Tuning a nanobody against V-type proton ATPase subunit F

The starting design is a nanobody that lies across helices and strands of subunit F of the Neurospora crassa V-type proton ATPase. All structures and effects on binding described here are a computer model's estimates, plausible but never measured.

Target sequence: MATSQADARDRQFLAVIGDEDSVTGLLLAGIGHVTAPPDSQKNFLVVDNKTDNAAIEAAFDRFTTERKDIGIVLINQHIADRIRHRVDTHTAAFPTVLEIPSKDHPYDPEKDSVLRRVRRLFGE

Starting nanobody: QLQLVESGGGLVQAGGSLRLSCTASGSANAMGWFRQGPGKEREFVAVIFVAIGVTYYVDSVKGRFTISRDNAKNTLYLQMNSLKSEDTAVYYCAAVSLPGGGSSYWGKGTRVTVSS

The two are predicted to dock like this:
């Protein structure tokens, strides 16, 4: 009980690891993925063809483990595939990692335990 | 404290359609539907992540049920088509709000009975 209350206060933000179109669409939706000054941090990583897997893993670890104020991490499934081991070994209820499609990469449910993650998000 | 009120349940013949509604007293990051059939555990049906519009469904309802949301009315919908007797259940609206505790909030449910 006290843990869930503290988690809530600390986990108010969403983070995104995605291609330019996915990140742009989320920012245009007004999500506001920047923390307040003075230590403003971007709650997103734009992944392109120059972004190596180590950079993706570092951002994933930052959003899921180092940051304590992220409640949901959205990641394009084709990008999650590049770091599949890291994504699949993340089993904590918070932050909840959700794999999302992109315009050029449809979602494949066989690669994702999204139903388990969704049930966990709702406390089931 | 987020309040959720479901409506739209009732009796419908197999093959028919029904639309459930859930009005929320405030905003949420994710909203969804769960159901509990007679003698069964509650099961996930569908979810929408509000800011990005991404949806997920349990396999047994894919192609038949559609989750959607009217942001202006803070209302969640579940359009249920091609209903089957196994869809008979109490349907619960649920929501998660990160600023509100990271906790889930649940409605009292609305009963759907599908007759053969």
């Amino acid at each position: 009980m006290a843990t869930s209350q503290a988690d809530a206060r600390d986990r108010q933000f969403l983070a995104v690891i995605g291609d330019e179109d996915s990140v742009t669409g989320l920012l245009l939706a007004g999500i506001g993925h920047v923390t307040a000054p003075p230590d403003s941090q971007k709650n997103f990583l734009v992944v392109d063809n120059k972004t190596d897997n180590a950079a993706i893993e570092a951002a994933f670890d930052r959003f899921t483990t180092e940051r304590k104020d992220i409640g949901i991490v959205l990641i394009n499934q084709h990008i999650a595939d590049r770091i599949r081991h890291r994504v699949d070994t993340h089993t904590a209820a918070f932050p909840t990692v959700l794999e999302i499609p992109s315009k050029d990469h449809p979602y494949d449910p066989e690669k994702d335990s999204v139903l388990r993650r969704v049930r966990r998000l709702f406390g089931e | 404290q987020l309040q959720l009120v479901e409506s739209g349940g009732g009796l419908v013949q197999a093959g028919g359609s029904l639309r459930l509604s859930c009005t929320a007293s405030g905003s949420a990051n994710a909203m969804g539907w769960f159901r509990q059939g007679p003698g069964k555990e509650r099961e996930f049906v569908a979810v929408i992540f509000v800011a990005i519009g991404v949806t997920y469904y349990v396999d047994s309802v894919k192609g038949r049920f559609t989750i959607s949301r009217d942001n202006a009315k803070n209302t969640l919908y579940l359009q249920m088509n091609s209903l089957k007797s196994e869809d008979t259940a109490v349907y619960y609206c649920a929501a998660v709000s990160l600023p509100g505790g990271g906790s889930s909030y649940w409605g009292k449910g609305t009963r759907v009975t599908v007759s053969s």

Numbering runs sequentially along each chain, not by an antibody scheme. The binder's Phe34, Val47, Ala94 and Val96 gather around target Phe122, while its Phe49, Ile52 and Leu98 meet hydrophobic residues on the target's strands. Binder Arg42 forms a salt bridge with target Glu124.

Trial 1 makes Ala94Ile, replacing an alanine that rests against target Phe122. Given this substitution, the variant is expected to fall far short of the starting design in binding. No reliable pose emerges, perhaps because isoleucine crowds a space suited to a methyl group.

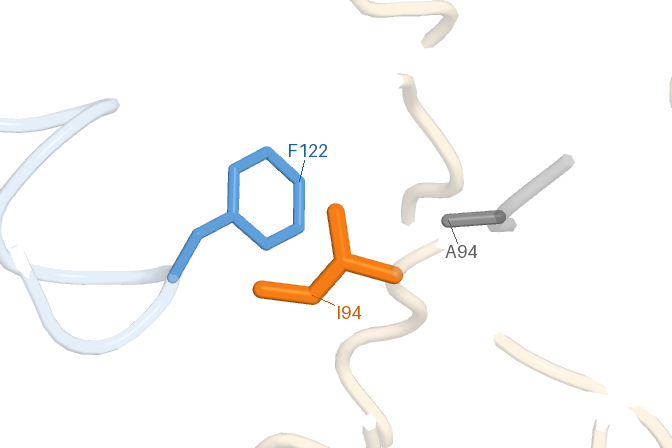
Ala94Ile beside target Phe122, with the old side chain gray, the new one orange and the target blue. Dashes in these pictures mark polar contacts in a single prediction; the text goes by what most predictions agree on, which may be fewer bonds.

Trial 2 combines Ala95Ile+Leu98Ile+Gly101Asn. Binder Leu98 contacts target Gln12, Leu14, Gly71 and Ile72, while the alanine and glycine only graze target Phe122 and Ala8, respectively. In predicted binding, this is a step backward. The pose is uncertain; reshaping the well-engaged leucine may be responsible, but no substitution is isolated.

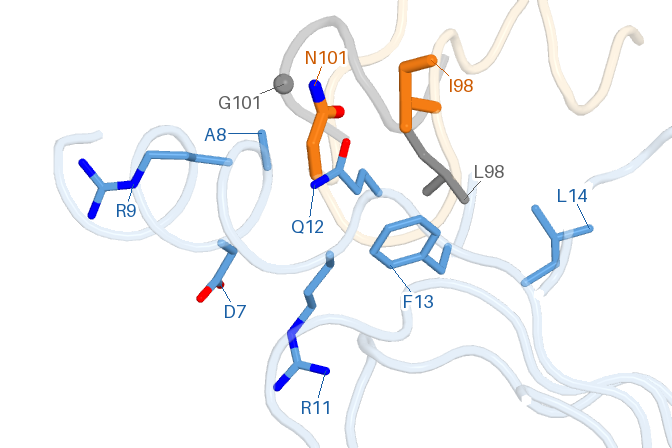
Leu98Ile+Gly101Asn, laid onto the earlier pose, near target Ala8, Gln12 and Leu14.

Trial 3 makes Ser104Leu. The serine touches target Phe122 and hydrogen bonds to its backbone. Per the model, the substitution probably lowers affinity sharply. The binder cannot be placed reliably, possibly because leucine's side chain offers that backbone no polar partner.

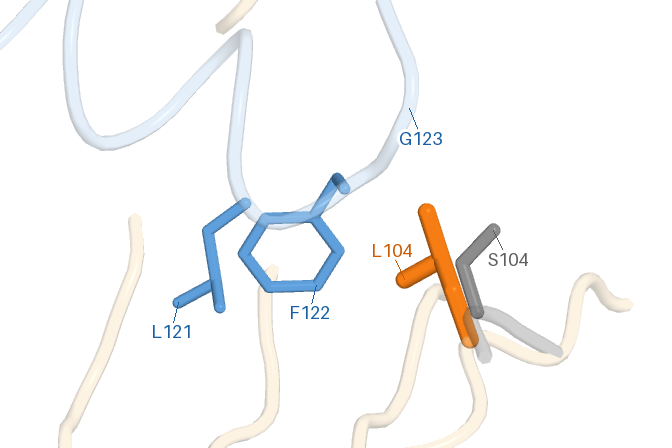
Ser104Leu, laid onto the earlier pose, near target Leu121, Phe122 and Gly123.

Trial 4 combines Ala51Val+Gly102Leu+Ser104Val. Besides the same serine, it replaces an alanine touching target Ile31 and a glycine brushing target Ala8 and Phe94. The variant is predicted to bind far less tightly than the running best, still the starting design. There is no dependable pose, and loss of the serine's hydrogen bond is just one possible cause.

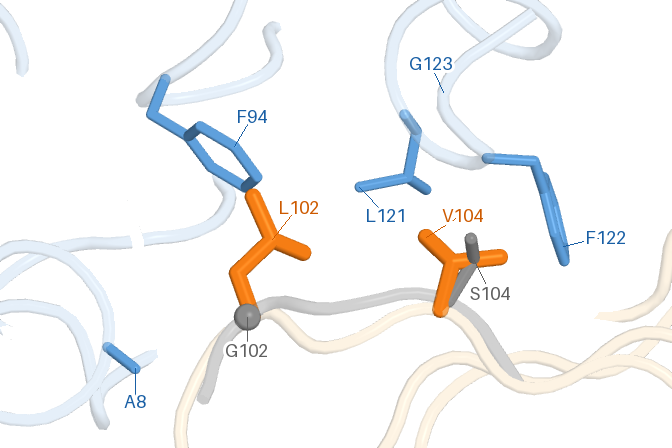
Gly102Leu+Ser104Val, laid onto the earlier pose, near target Ala8, Phe94 and Phe122.

Trial 5 makes Ser104Arg, again replacing the serine bonded to target Phe122. The modelled interface binds better, and this variant becomes the running best. Arginine lies against target Phe94, Phe122 and Gly123 and hydrogen bonds to the backbone of target Arg120 and Leu121. Its long stem probably supplies packing while its tip satisfies carbonyls at the end of the helix. Elsewhere, binder Val96 gains contact with target Phe94, while binder Ala51 and Ile52 leave target Ile31 and Leu26.

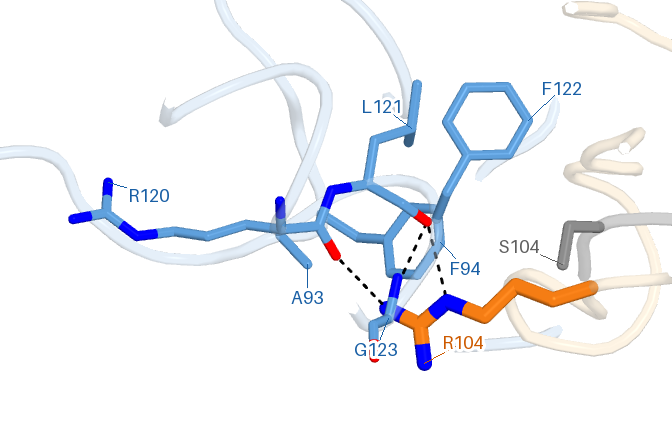
Ser104Arg with target Phe94 and Arg120 through Gly123.

Trial 6 adds Gly102Leu, where the glycine only skims target Phe94. So edited, the binder is predicted to bind about as strongly, and the substitution is not kept. Leucine contacts target Ala8, Arg11 and Phe94, forming backbone-to-backbone hydrogen bonds with Ala8 and Arg11. Shifts elsewhere may offset these gains, as binder Val96 loses target Phe94 and binder Leu98 loses target Gly71.

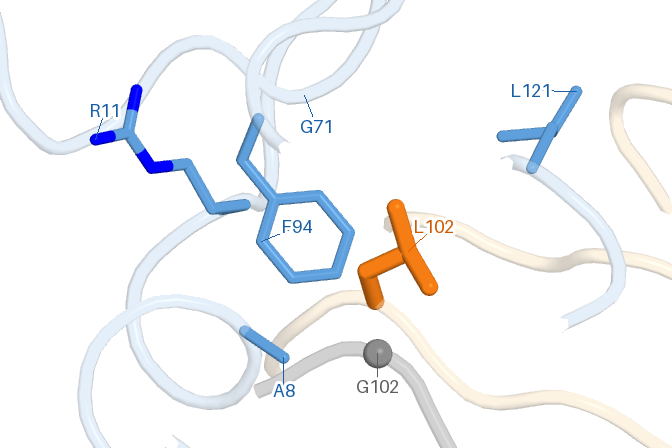
Gly102Leu with target Ala8, Arg11 and Phe94.

Trial 7 combines Val47Thr+Gly102Leu+Arg104Ile. It changes the same glycine, the backbone-bonded arginine and a valine touching target Val118 and Phe122. Given these substitutions, binding is expected to fall far short of the running best. No pose can be trusted. Adding a hydroxyl to a hydrophobic contact and removing the arginine's hydrogen bonds could both contribute.

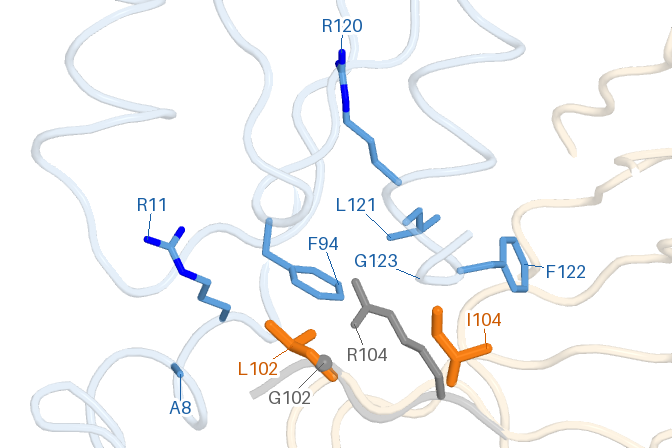
Gly102Leu+Arg104Ile, laid onto the earlier pose, near target Ala8, Phe94 and Leu121.

Trial 8 combines Val47Lys+Ala94Tyr+Arg104Lys, all at positions touching target Phe122. In computed binding, this is a long step backward. The binder's placement is unresolved, but a buried charge at 47 and a bulky ring at 94 could each disrupt the pocket around that phenylalanine.

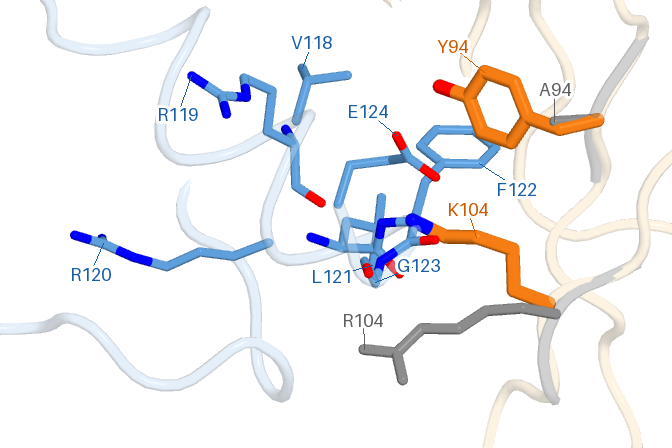
Ala94Tyr+Arg104Lys, laid onto the earlier pose, near target Val118 through Glu124.

Trial 9 makes Gly102Val, at the glycine bordering target Phe94. Per the model, this probably lowers affinity. Valine touches target Ala8, Arg11 and Phe94, as leucine does, but its backbone bonds only to Ala8. Branching close to the main chain may suit this loop less well than either glycine or leucine.

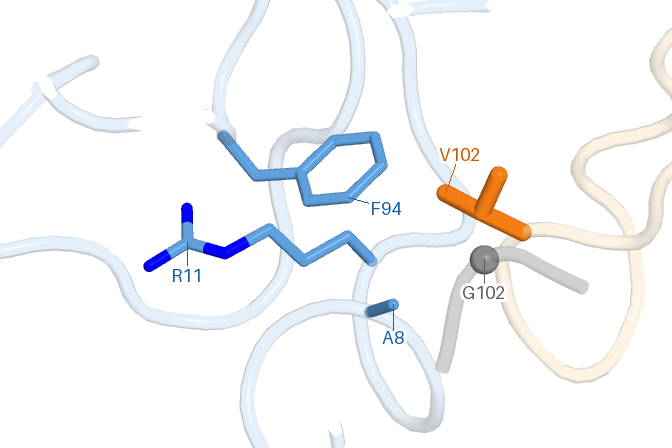
Gly102Val with target Ala8, Arg11 and Phe94.

Trial 10 makes Arg104Val, replacing the arginine bonded to the backbone of target Arg120 and Leu121. By prediction, the variant should bind much less tightly than the running best. It has no convincing pose, plausibly because valine has neither arginine's reach nor a polar tip.

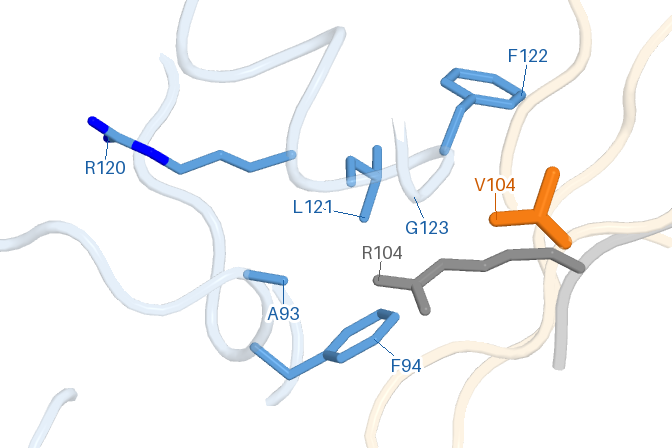
Arg104Val, laid onto the earlier pose, near target Phe94, Arg120 and Leu121.

Trial 11 makes Val96His, at a valine nestled among target Phe94, Leu121 and Phe122. The modelled interface binds far worse. New contacts cannot be assigned reliably, but a larger, polar ring probably fits this hydrophobic cluster poorly.

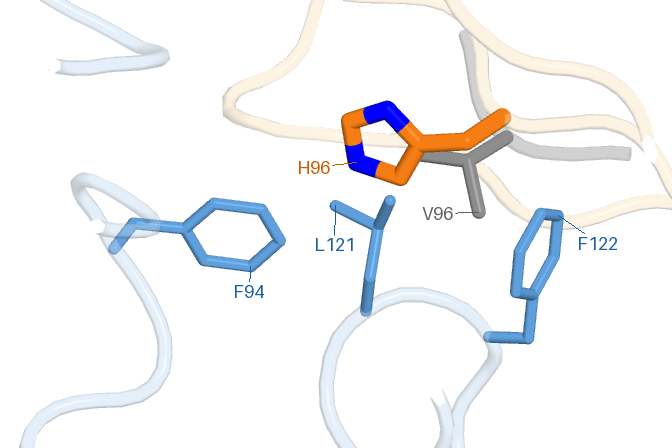
Val96His with target Phe94, Leu121 and Phe122.

Trial 12 makes Arg104Tyr, where the arginine lies along target Phe94, Phe122 and Gly123. With this change, the binder is expected to bind much less strongly. Its pose is uncertain. Tyrosine can donate a hydrogen bond, but its rigid ring may hold the hydroxyl away from the target's backbone.

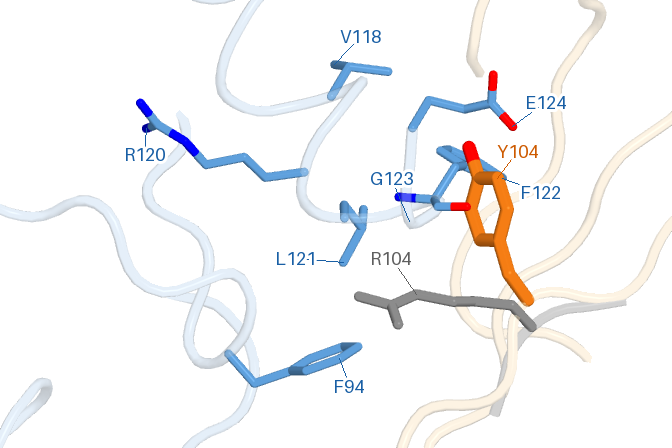
Arg104Tyr, laid onto the earlier pose, near target Phe94, Leu121 and Phe122.

Trial 13 combines Ala30Leu+Phe49Ile+Arg104Lys. The alanine scarcely reaches target Leu121 and Phe122, the phenylalanine contacts target Ile72, Leu98 and Leu121, and the arginine bonds to the end of the target's helix. The variant is expected to surpass the running best in binding, and all three substitutions are carried forward.

The pose shifts. Binder Leu30 now meets target Ile72 and Leu98, binder Ile49 touches target Leu98, and binder Lys104 keeps a hydrogen bond to the backbone of target Leu121. Binder Val47 loses target Val118 and Phe122. Leucine may take over packing given up by the phenylalanine, although the gain cannot be assigned to any one substitution.

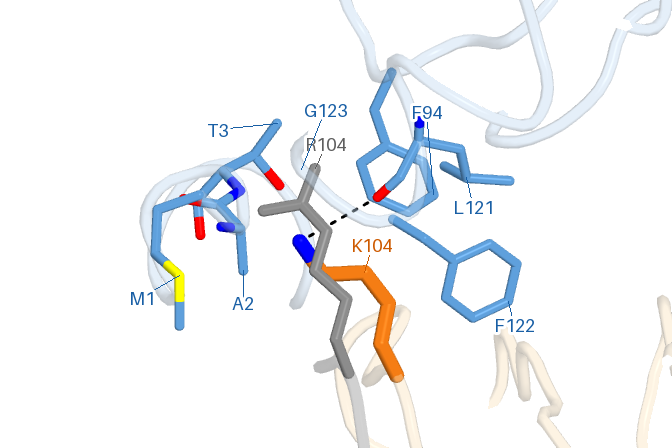
Arg104Lys with target Phe94, Leu121, Phe122 and Gly123.

Trial 14 makes Ile49Val, shortening a side chain that rests on target Leu98. In predicted binding, it is a step back from the running best. Valine only grazes target Leu74 and Leu98, and binder Lys104 loses its hydrogen bond to target Leu121. Valine seems too short to sit firmly on these strands.

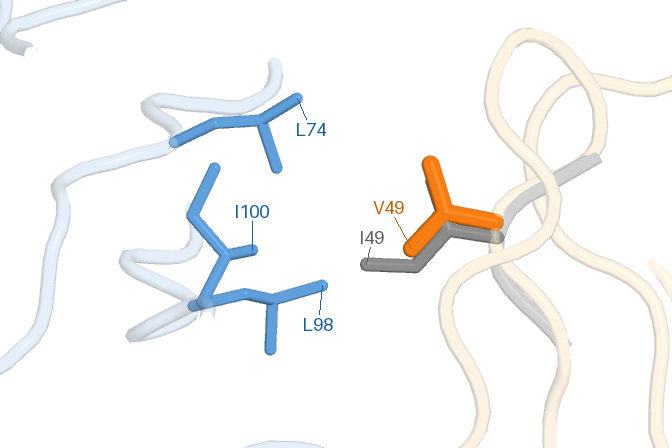
Ile49Val with target Leu74, Leu98 and Ile100.

Trial 15 makes Gly102Leu, at a glycine now lightly touching target Ala8 and Phe94. Per the model, this probably boosts affinity, and it is kept. The leucine's backbone bonds to that of target Ala8 and Arg11, and the residue contacts target Ala8, Gly71, Phe94 and Leu121. Binder Trp106 also gains contact with target Glu124. The same substitution is neutral in trial 6, so the shifted pose may let leucine fit without displacing other contacts.

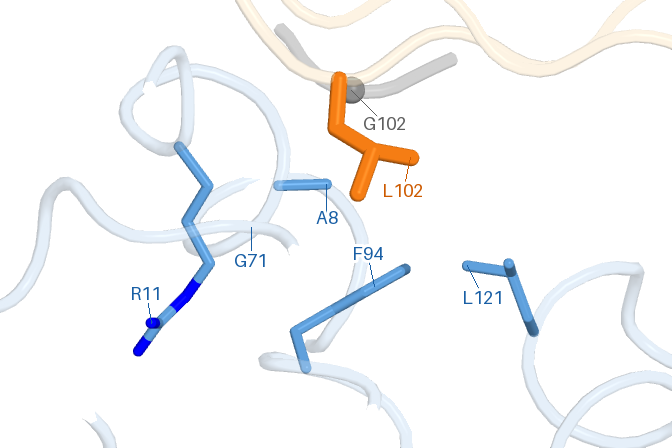
Gly102Leu with target Ala8, Arg11, Gly71, Phe94 and Leu121.

Trial 16 combines Tyr56Phe+Leu98Lys+Gly101Leu. The tyrosine hydrogen bonds to the backbone of target Glu99 and touches target Tyr107 and Val114. Binder Leu98 contacts target Gln12, Phe13, Leu14 and Ile72, and the glycine brushes target Ala8, Arg9, Arg11 and Gln12. The variant is predicted to bind far less tightly. With no trustworthy pose, the missing hydroxyl and a charge on a largely hydrophobic patch both remain possible causes.

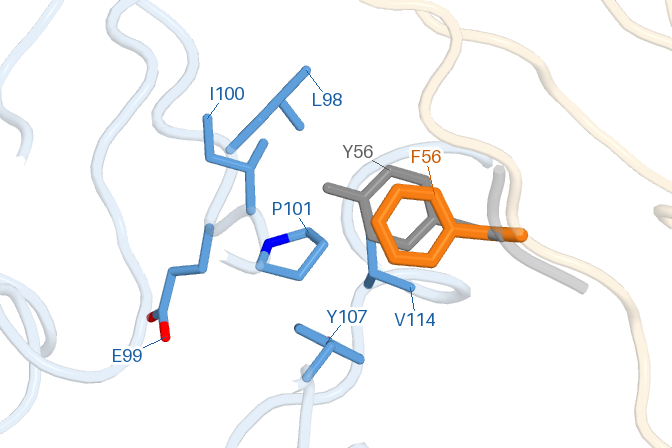
Tyr56Phe with target Glu99, Tyr107 and Val114.

Trial 17 combines Ile49Phe+Gly101Trp+Leu102Val. The isoleucine touches target Leu74 and Leu98, the glycine skirts the target's N-terminal segment, and the leucine bonds to target Ala8 and Arg11. The computed interface binds far worse, and no clear pose results. Valine at 102 is also unfavorable in trial 9, but either new ring could add crowding.

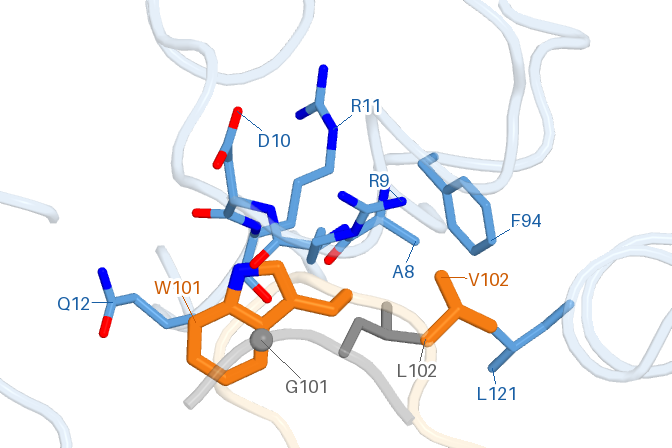
Gly101Trp+Leu102Val, laid onto the earlier pose, near target Ala8, Arg11 and Phe94.

The best design overall is that of trial 15, carrying Ala30Leu+Phe49Ile+Gly102Leu+Ser104Lys relative to the start. It is predicted to bind far better than the starting design, with moderate confidence in the modelled interface.

Final nanobody: QLQLVESGGGLVQAGGSLRLSCTASGSANLMGWFRQGPGKEREFVAVIIVAIGVTYYVDSVKGRFTISRDNAKNTLYLQMNSLKSEDTAVYYCAAVSLPGGLSKYWGKGTRVTVSS

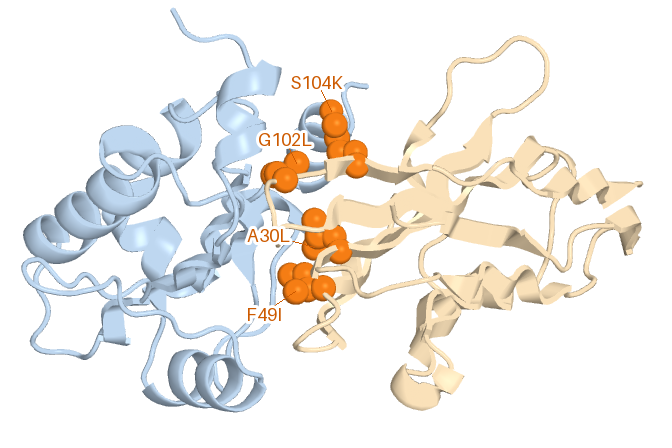
The final complex, with the target pale blue, the binder pale orange and the side chains that differ from the start as orange spheres.

The predictions favor a snug hydrophobic pocket around target Phe122, built from binder Phe34, Ala94, Val96 and Trp106, with position 94 kept small and 96 nonpolar. Over the target's strands, they favor aliphatic side chains with enough reach, as in binder Leu30, Ile49 and Leu98. Binder position 104 does best with a long, flexible hydrogen bond donor: arginine, or lysine alongside Leu30 and Ile49. In that latter setting, leucine at 102 adds a link to the target's N-terminal segment. The best design also retains the polar contacts of binder Arg42 and Tyr56, though neither is tested alone. The predictions argue against hydrophobic or aromatic residues at binder position 104, valine at 49 or 102, added bulk at 94 and a polar ring at 96.